Designing a minibinder against a GGDEF domain protein

The chemical problem at this site was to cover a mixed surface. Nonpolar and aromatic side chains on the target's strands and an adjoining helix lay among charged groups and exposed backbone, so a binder had to bury the former without leaving the latter short of partners. The target was a GGDEF domain-containing protein from Inconstantimicrobium porci, and the binder had 65 residues.

Target sequence: MWDRNQHNKISMMFIDIDDFKIYNDLFGHLSGDDILKKVSSILMDKVDGKGIVSRYGGDEFAIILPDIGEEEAVTIAESIIKETAVIHKDDDSVFSKITVSIGISVYPDRASNEQELVKSADDALYRAKIFNKNRIETYTFLHTHTACVFFMLFILCK

Starting binder: MKLSKEKLEFIGKIAKYIADKMDPSKYSDELFEKIIELYIENGMDLSIFEENPRLKEIVKKVKSR

Predicted starting complex, target first:
């Protein structure tokens, strides 16, 4: 991969904890706060100083990744999803599993300016959350990586 | 993190857009604080943040630390 192509790009992610309000209702706000801390720690570890990681809202996070293109951004997002899935391994209960939805966009590939970058990452997050309606152990993001679409199809076909 | 001036300017525009256009009840100041800190660490001109009252106050807050 050509380093100049990565140096010309800025990736942005929005991350939301799936069903966080339901989790708080079942396990209490102290358990919810613990999950927020664990997710934040995973984000900082996987980003590893390559960008800005920030709490964005109650259960939502933002990541800005300068000099990181789509392929590397998706790889980081996949590692985040993988690590969050093992935070809370008490049993196979759906209510004890923690999943996240991630929306990704990349300047200039998918967005021609900062406004489009923010909007398209937010749109991608919204679409990833829609796929979680079937309440299975999958979570998706709608940004363009073929492997992520294929992964979702495999999970749904179990 | 060492970034070109152009990249830092783009990141500042992200902050300004979010502060100007998105619902303030949805987000915290943490993202803005981190971007403004990055600007200060890199000696960037902070004038981009002066047009938004919320960002202007965050600049004052970060500088006072």

All structures and outcomes described here are a structural model's predictions, plausible but not verified by experiment.

In the starting design, the binder's first helix lay against target Ile10, Met12, Ile64 and the helix around Val118. A loop and the second helix followed the target's segment from Ile52 to Tyr56. Each trial was built on the current lead, initially this design, and compared with it. Substitutions always refer to the binder.

1. With L3Y, F10K, I11A and K13R, the modelled interface deteriorated sharply. The variant could not be placed reliably on the target. Binder Phe10 had lain among target Ile10, Tyr107, Asn113, Glu114 and Leu117, and binder Ile11 against target Ile64 and Pro66. Adding a charge at one position and truncating the other plausibly removed much nonpolar burial, although four simultaneous changes left the cause open.

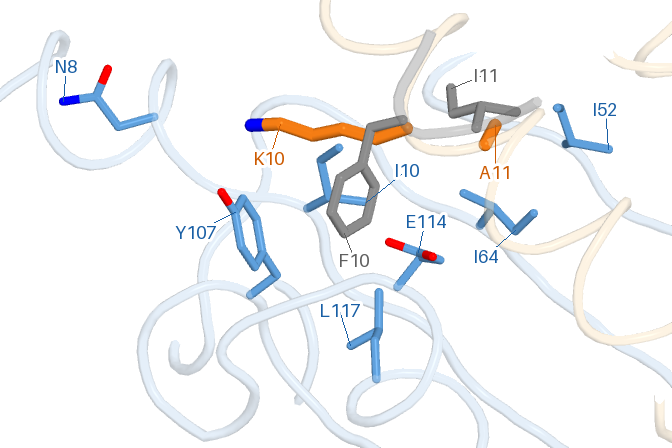
F10K and I11A overlaid on the earlier pose near target Ile10, Ile64, Tyr107 and Leu117, with old side chains gray, new ones orange and target residues blue. Here and below, any dashes link polar atoms that lie close in one sampled model; a bond that most other predictions lack is treated as absent in the text.

2. K7R and F10Y came out far behind in the prediction. Both looked conservative, yet no dependable binding mode emerged. Binder Lys7 had formed a salt bridge with target Asp67 and a hydrogen bond to the backbone of target His7. Arginine could have disturbed that geometry, or the tyrosine hydroxyl could have lacked room where the phenyl ring had sat.

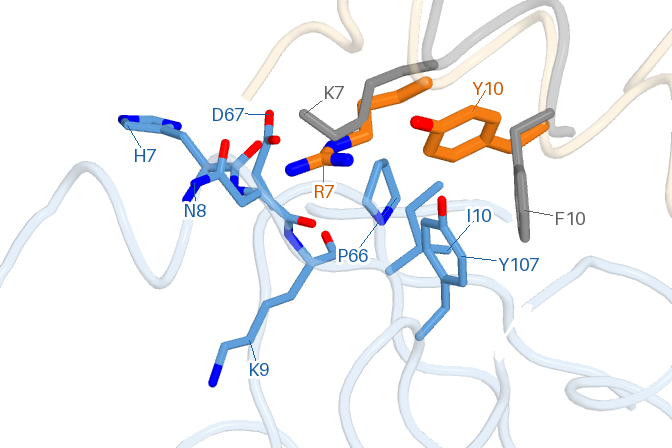
F10Y and K7R overlaid on the earlier pose, with target His7, Ile10, Asp67 and Tyr107.

3. The pair F10R and I18M was greatly inferior by the score. Binder Arg10 made a hydrogen bond to target Tyr107 and a salt bridge with Glu114, but lacked the ring's contacts with Asn113 and Leu117. Binder Met18 kept target Tyr56 and Val118 and also reached Met12 and Phe14. The backbone hydrogen bond between binder Ser28 and target Tyr56 disappeared. The new polar contacts apparently did not repay these losses.

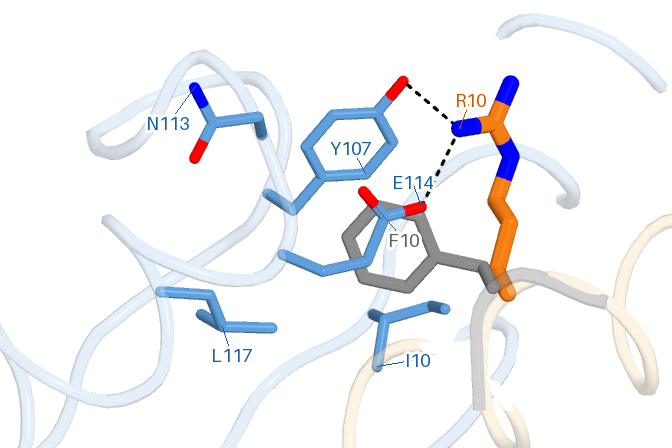
F10R among target Ile10, Tyr107, Glu114 and Leu117.

4. E30Y with K34G left the prediction essentially unchanged, and the current lead was retained. Binder Glu30 and Lys34 had hydrogen-bonded to the backbone of target Arg55 and Val53, respectively. The tyrosine only grazed target Ser54 and Arg55, and the glycine made no lasting contact. These bonds seemed dispensable, perhaps because water could satisfy the same groups.

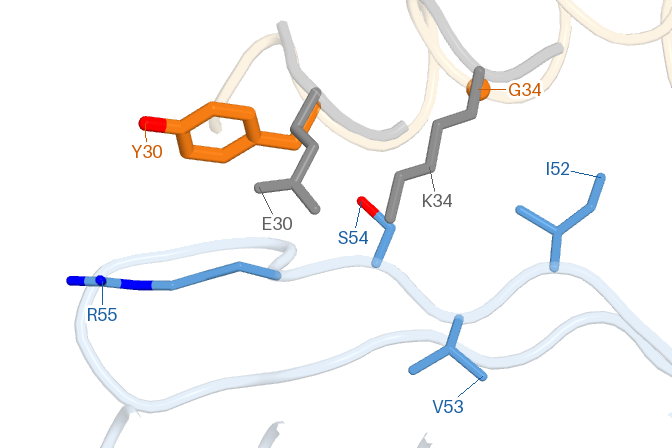
E30Y and K34G beside target Ile52, Val53, Ser54 and Arg55.

5. After F10V and K26E, the modelled interaction became much weaker. The binder's position on the target was left uncertain. Binder Lys26 had only skimmed target Tyr56 and Gly57, which made the loss of Phe10 the likelier cause, though the charge reversal may have contributed. Valine is nonpolar but probably too short to span target Ile10, Tyr107 and Leu117.

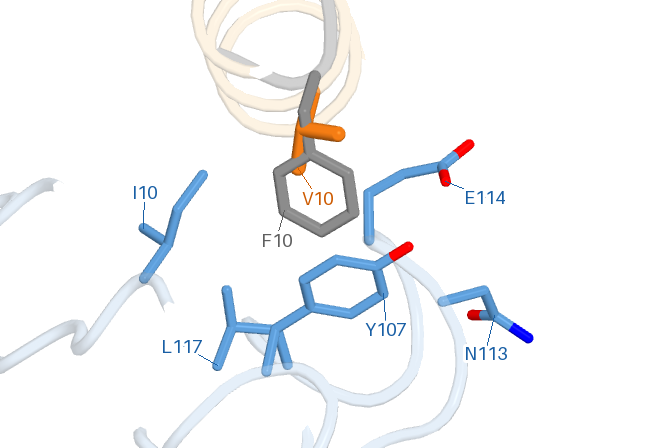
F10V with target Ile10, Tyr107 and Leu117.

6. With M22G and P24S, the modelled interface improved, and the variant became the current lead. Binder Met22 had only brushed target Tyr56 and Val118, and neither the proline nor the two new residues held any persistent contact. The contacts therefore did not explain the gain. A more flexible loop may have let the helices settle better.

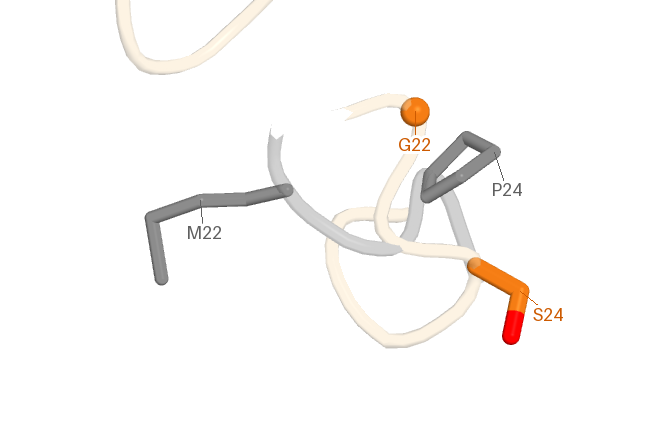
M22G and P24S, with the old binder overlaid on the new pose and no target residue near enough to draw.

7. L3W, K7M, K21R and G22K together came out ahead in the prediction and were carried forward, along with Ser24. Where binder Leu3 had touched only target Pro66, the larger tryptophan also covered Lys50 and Gly51. Binder Met7 gave up the lysine's bonds to target His7 and Asp67 and rested against Ile10 and Pro66. Binder Arg21 just reached target Val118, while Lys22 stayed clear of the target. Broader nonpolar cover around target Pro66 was a reasonable explanation, but no single substitution could be credited.

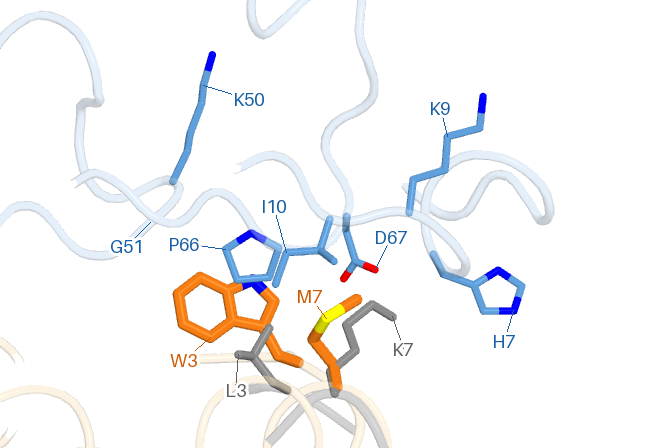
K7M and L3W near target Ile10, Lys50, Gly51, Pro66 and Asp67.

8. I18L with K34R was inferior by the score. Binder Leu18 touched target Tyr56 and Val118, as isoleucine had. Binder Arg34 lost the hydrogen bond to target Val53 and lay only loosely near Ile52. Since that bond had been lost without penalty in trial 4, a subtler misfit of leucine or arginine seemed more likely, though the contacts did not show one.

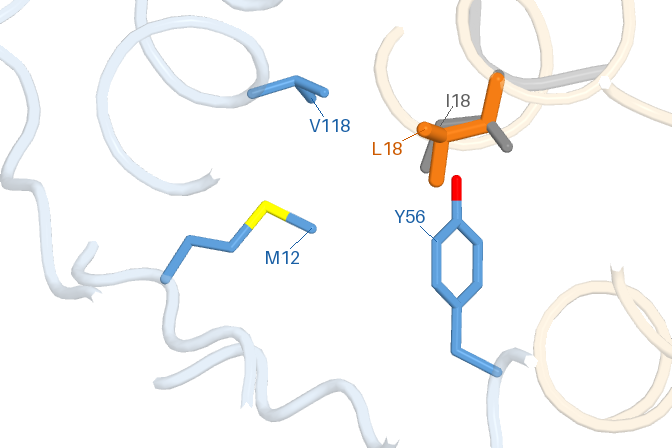
I18L with target Met12, Tyr56 and Val118.

9. The modelled interface deteriorated greatly under I14W, Y17V, S28K and E30R. Binder Trp14 extended beyond target Met12 and Ile64 to Phe14, Tyr56, Leu117 and Val118. However, binder Val17 lost the tyrosine's reach to target Val118 and Lys119, and Arg30 lost the bond to target Arg55. Binder Lys28 still hydrogen-bonded to target Tyr56, while Trp3 shifted off target Lys50 and Gly51. The bulky residue at position 14 may have displaced the helix even as it touched more of the target.

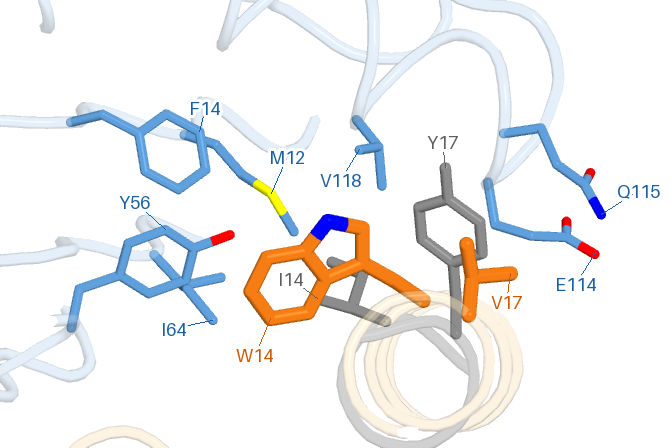
I14W and Y17V among target Met12, Phe14, Tyr56, Ile64, Gln115 and Val118.

10. W3Q, I14L, K26S and L31E fell far behind in the prediction. No trustworthy complex was obtained. Glutamine removed the ring that had covered target Pro66, leucine altered the shape facing target Met12 and Ile64, and glutamate put a charge where binder Leu31 had lain against target Ser54 and Tyr56. Any of these could have been costly.

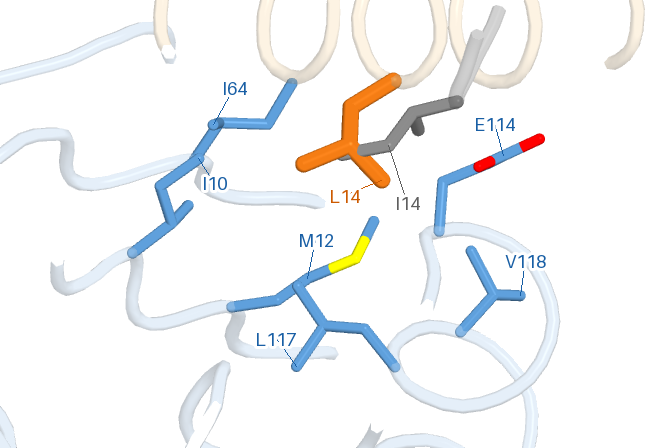
I14L near target Ile10, Met12, Ile64 and Leu117.

11. M7F, I14Y, R21M and K34M made the modelled interaction far weaker. The model settled on no clear arrangement of the two chains. Rigid rings had replaced aliphatic side chains facing target Ile10 and Pro66 (position 7) and Met12 and Ile64 (position 14), so crowding was a possible cause.

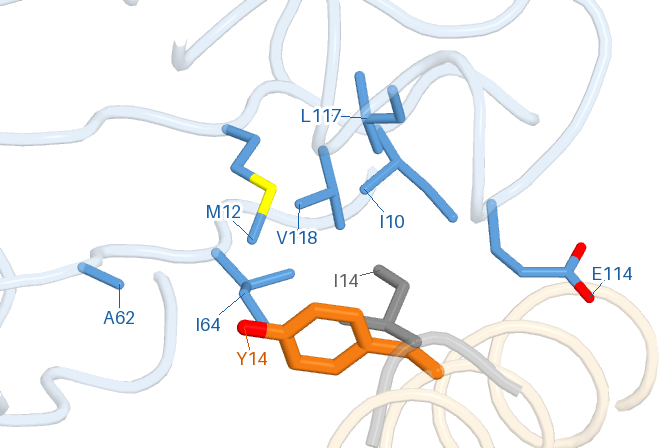
I14Y near target Met12, Ala62, Ile64 and Val118.

12. By the score, R21Y with I35K was markedly inferior. Binder Tyr21 made no sustained contact. Binder Ile35 had lightly touched target Ile52 and Ile64, whereas the lysine lay against Ile64 and hydrogen-bonded to Ser54. A salt bridge also formed between binder Lys22 and target Asp122, but binder Ile11 left target Pro66 and Ile18 left target Tyr56. Drawing a charge toward a nonpolar strand may have cost more than the new bonds returned.

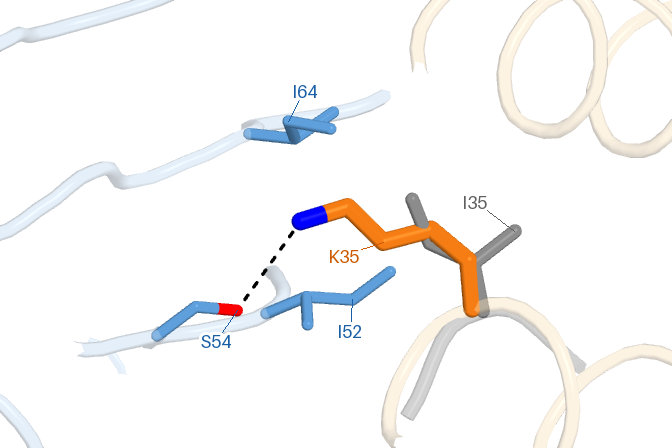
I35K beside target Ile52, Ser54 and Ile64.

13. I14V and L31A caused a large deterioration of the modelled interface. Binder Val14 still met target Met12 and Ile64 and also touched Glu114, but Ala31 no longer reached target Tyr56. That tyrosine also lost binder Ile18 and the backbone bond from Ser28, although binder Asp23 now bonded to it. The smaller side chains probably left this region underfilled.

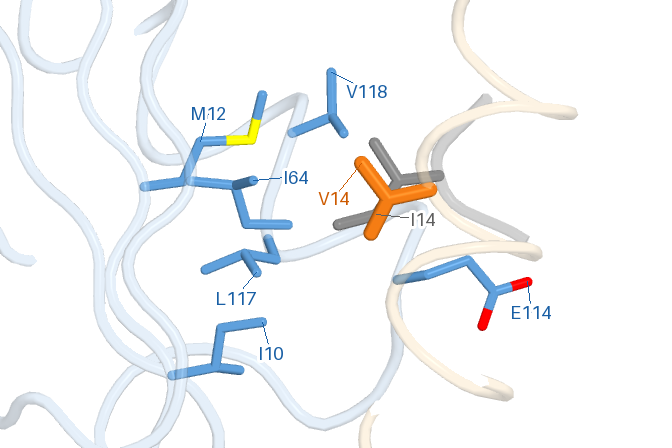
I14V with target Met12, Ile64 and Glu114.

14. With K34I and I35F, the modelled interaction grew weaker. Binder Ile34 touched target Ile52 and Ser54 without the bond to Val53, and Phe35 engaged target Ile52 and Ile64 more fully than isoleucine had. Meanwhile binder Trp3 lost target Lys50, and Ile18 lost target Tyr56. Extra bulk on the second helix may have shifted the rest of the binder.

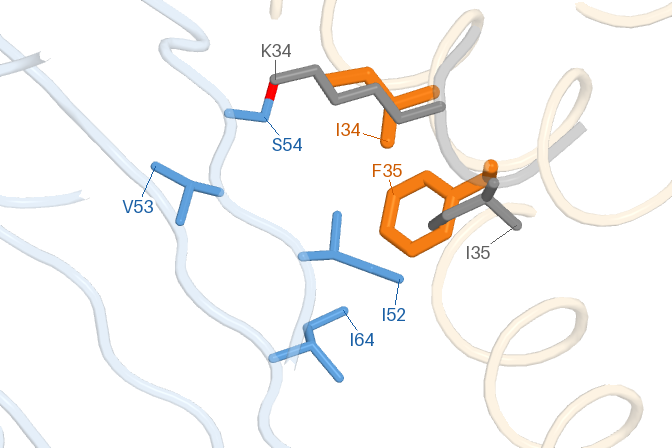
K34I and I35F against target Ile52, Ser54 and Ile64.

15. The combination M7V, F10S, I14W and E30Y ranked far behind in the prediction. The variant had no well-defined placement. Tyrosine at position 30 had been tolerated in trial 4, so suspicion fell on the first helix, where serine removed the ring beside target Tyr107 and Leu117, valine shortened the reach toward Pro66, and tryptophan added bulk over Met12.

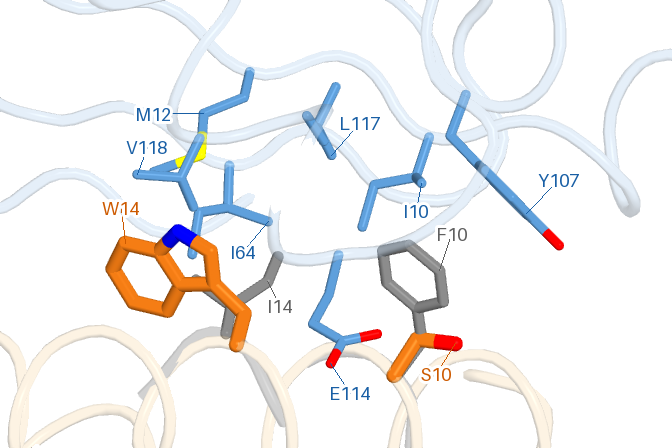
I14W and F10S overlaid on the earlier pose, with target Met12, Ile64, Tyr107 and Leu117.

16. K13G, Y17F, E30Q and I35M proved much inferior by the score. Binder Phe17 preserved the tyrosine's contacts with target Gln115, Val118 and Lys119. Binder Gly13 nearly lost target Glu114, Gln30 disengaged, and Met35 lay against target Ile52. Binder Ile14 also left target Met12, and both the Ile18 contact and the Ser28 backbone bond with target Tyr56 were lost. Glycine, which destabilizes helices, may have loosened the first helix.

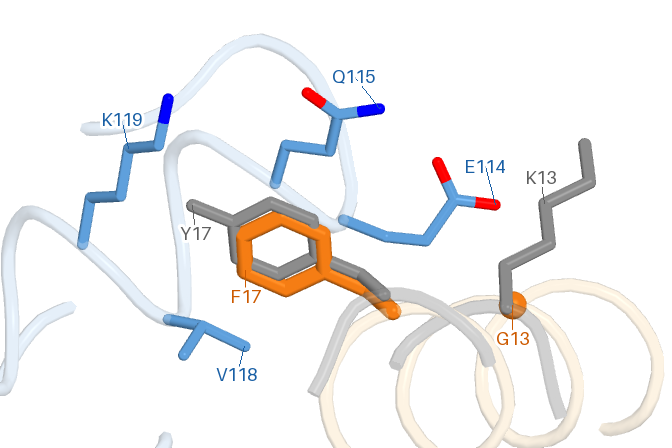
Y17F and K13G along target Glu114, Gln115, Val118 and Lys119.

17. Under K13F, Y27R, K34L and L38Q, the modelled interaction weakened severely. No credible docked structure resulted. The variant lacked both the lysine beside target Glu114 and the aromatic ring against target Tyr56, and glutamine made a position near target Ile52 polar. Their separate effects could not be resolved.

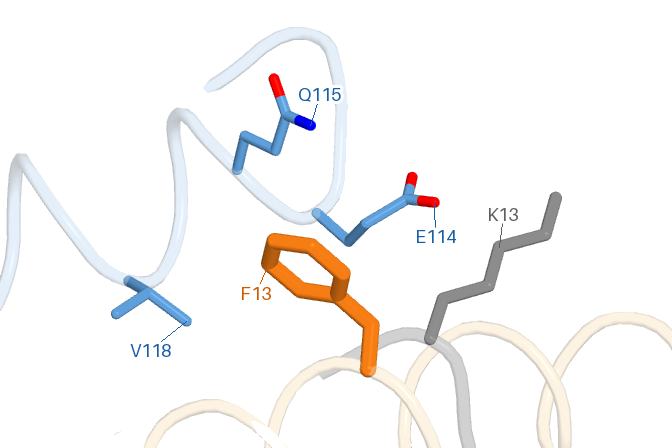
K13F near target Glu114, Gln115 and Val118.

The best design was that of trial 7, which differed from the start by L3W, K7M, K21R, M22K and P24S. It came out far ahead of the starting design, and its interface was predicted with confidence.

Final binder: MKWSKEMLEFIGKIAKYIADRKDSSKYSDELFEKIIELYIENGMDLSIFEENPRLKEIVKKVKSR

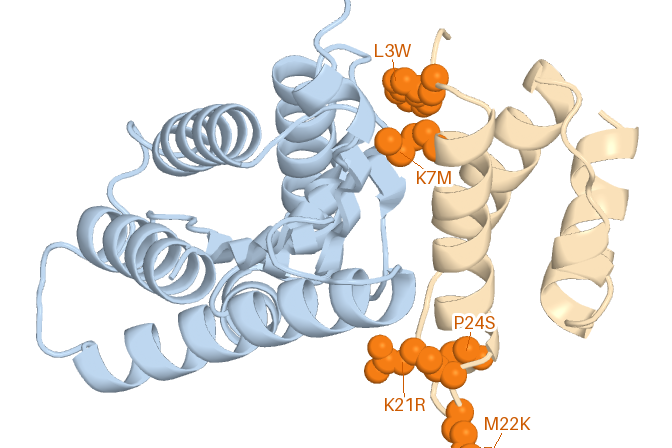
The final complex, with the target pale blue, the binder pale orange and side chains that differ from the start as orange spheres.

For this target, the predictions favored a closely fitted nonpolar face on the binder's first helix: phenylalanine at position 10 against target Ile10, Tyr107 and Leu117, and isoleucines at 11, 14 and 18 against target Pro66, Met12 and Ile64, and Tyr56 and Val118, respectively. Every variant that replaced binder Phe10 or Ile14 fell far behind, although each carried other substitutions too. The preferred design also had tryptophan at 3 and methionine at 7 around target Pro66, lysine at 13 beside target Glu114, and an aromatic ring at 17 over target Val118.

On the other side of the site, the predictions favored enclosing target Tyr56 with binder Ile18, Tyr27 and Leu31 and keeping the backbone bond from Ser28. The hydrogen bonds from binder positions 30 and 34 appeared less important, and the loop at 21 to 24 accepted change. The predictions argued against charges on the nonpolar face, smaller or bulkier residues at its centre, and extra bulk or charge at position 35. New contacts were generally not worth having when existing ones around target Tyr56 and Pro66 were lost in exchange.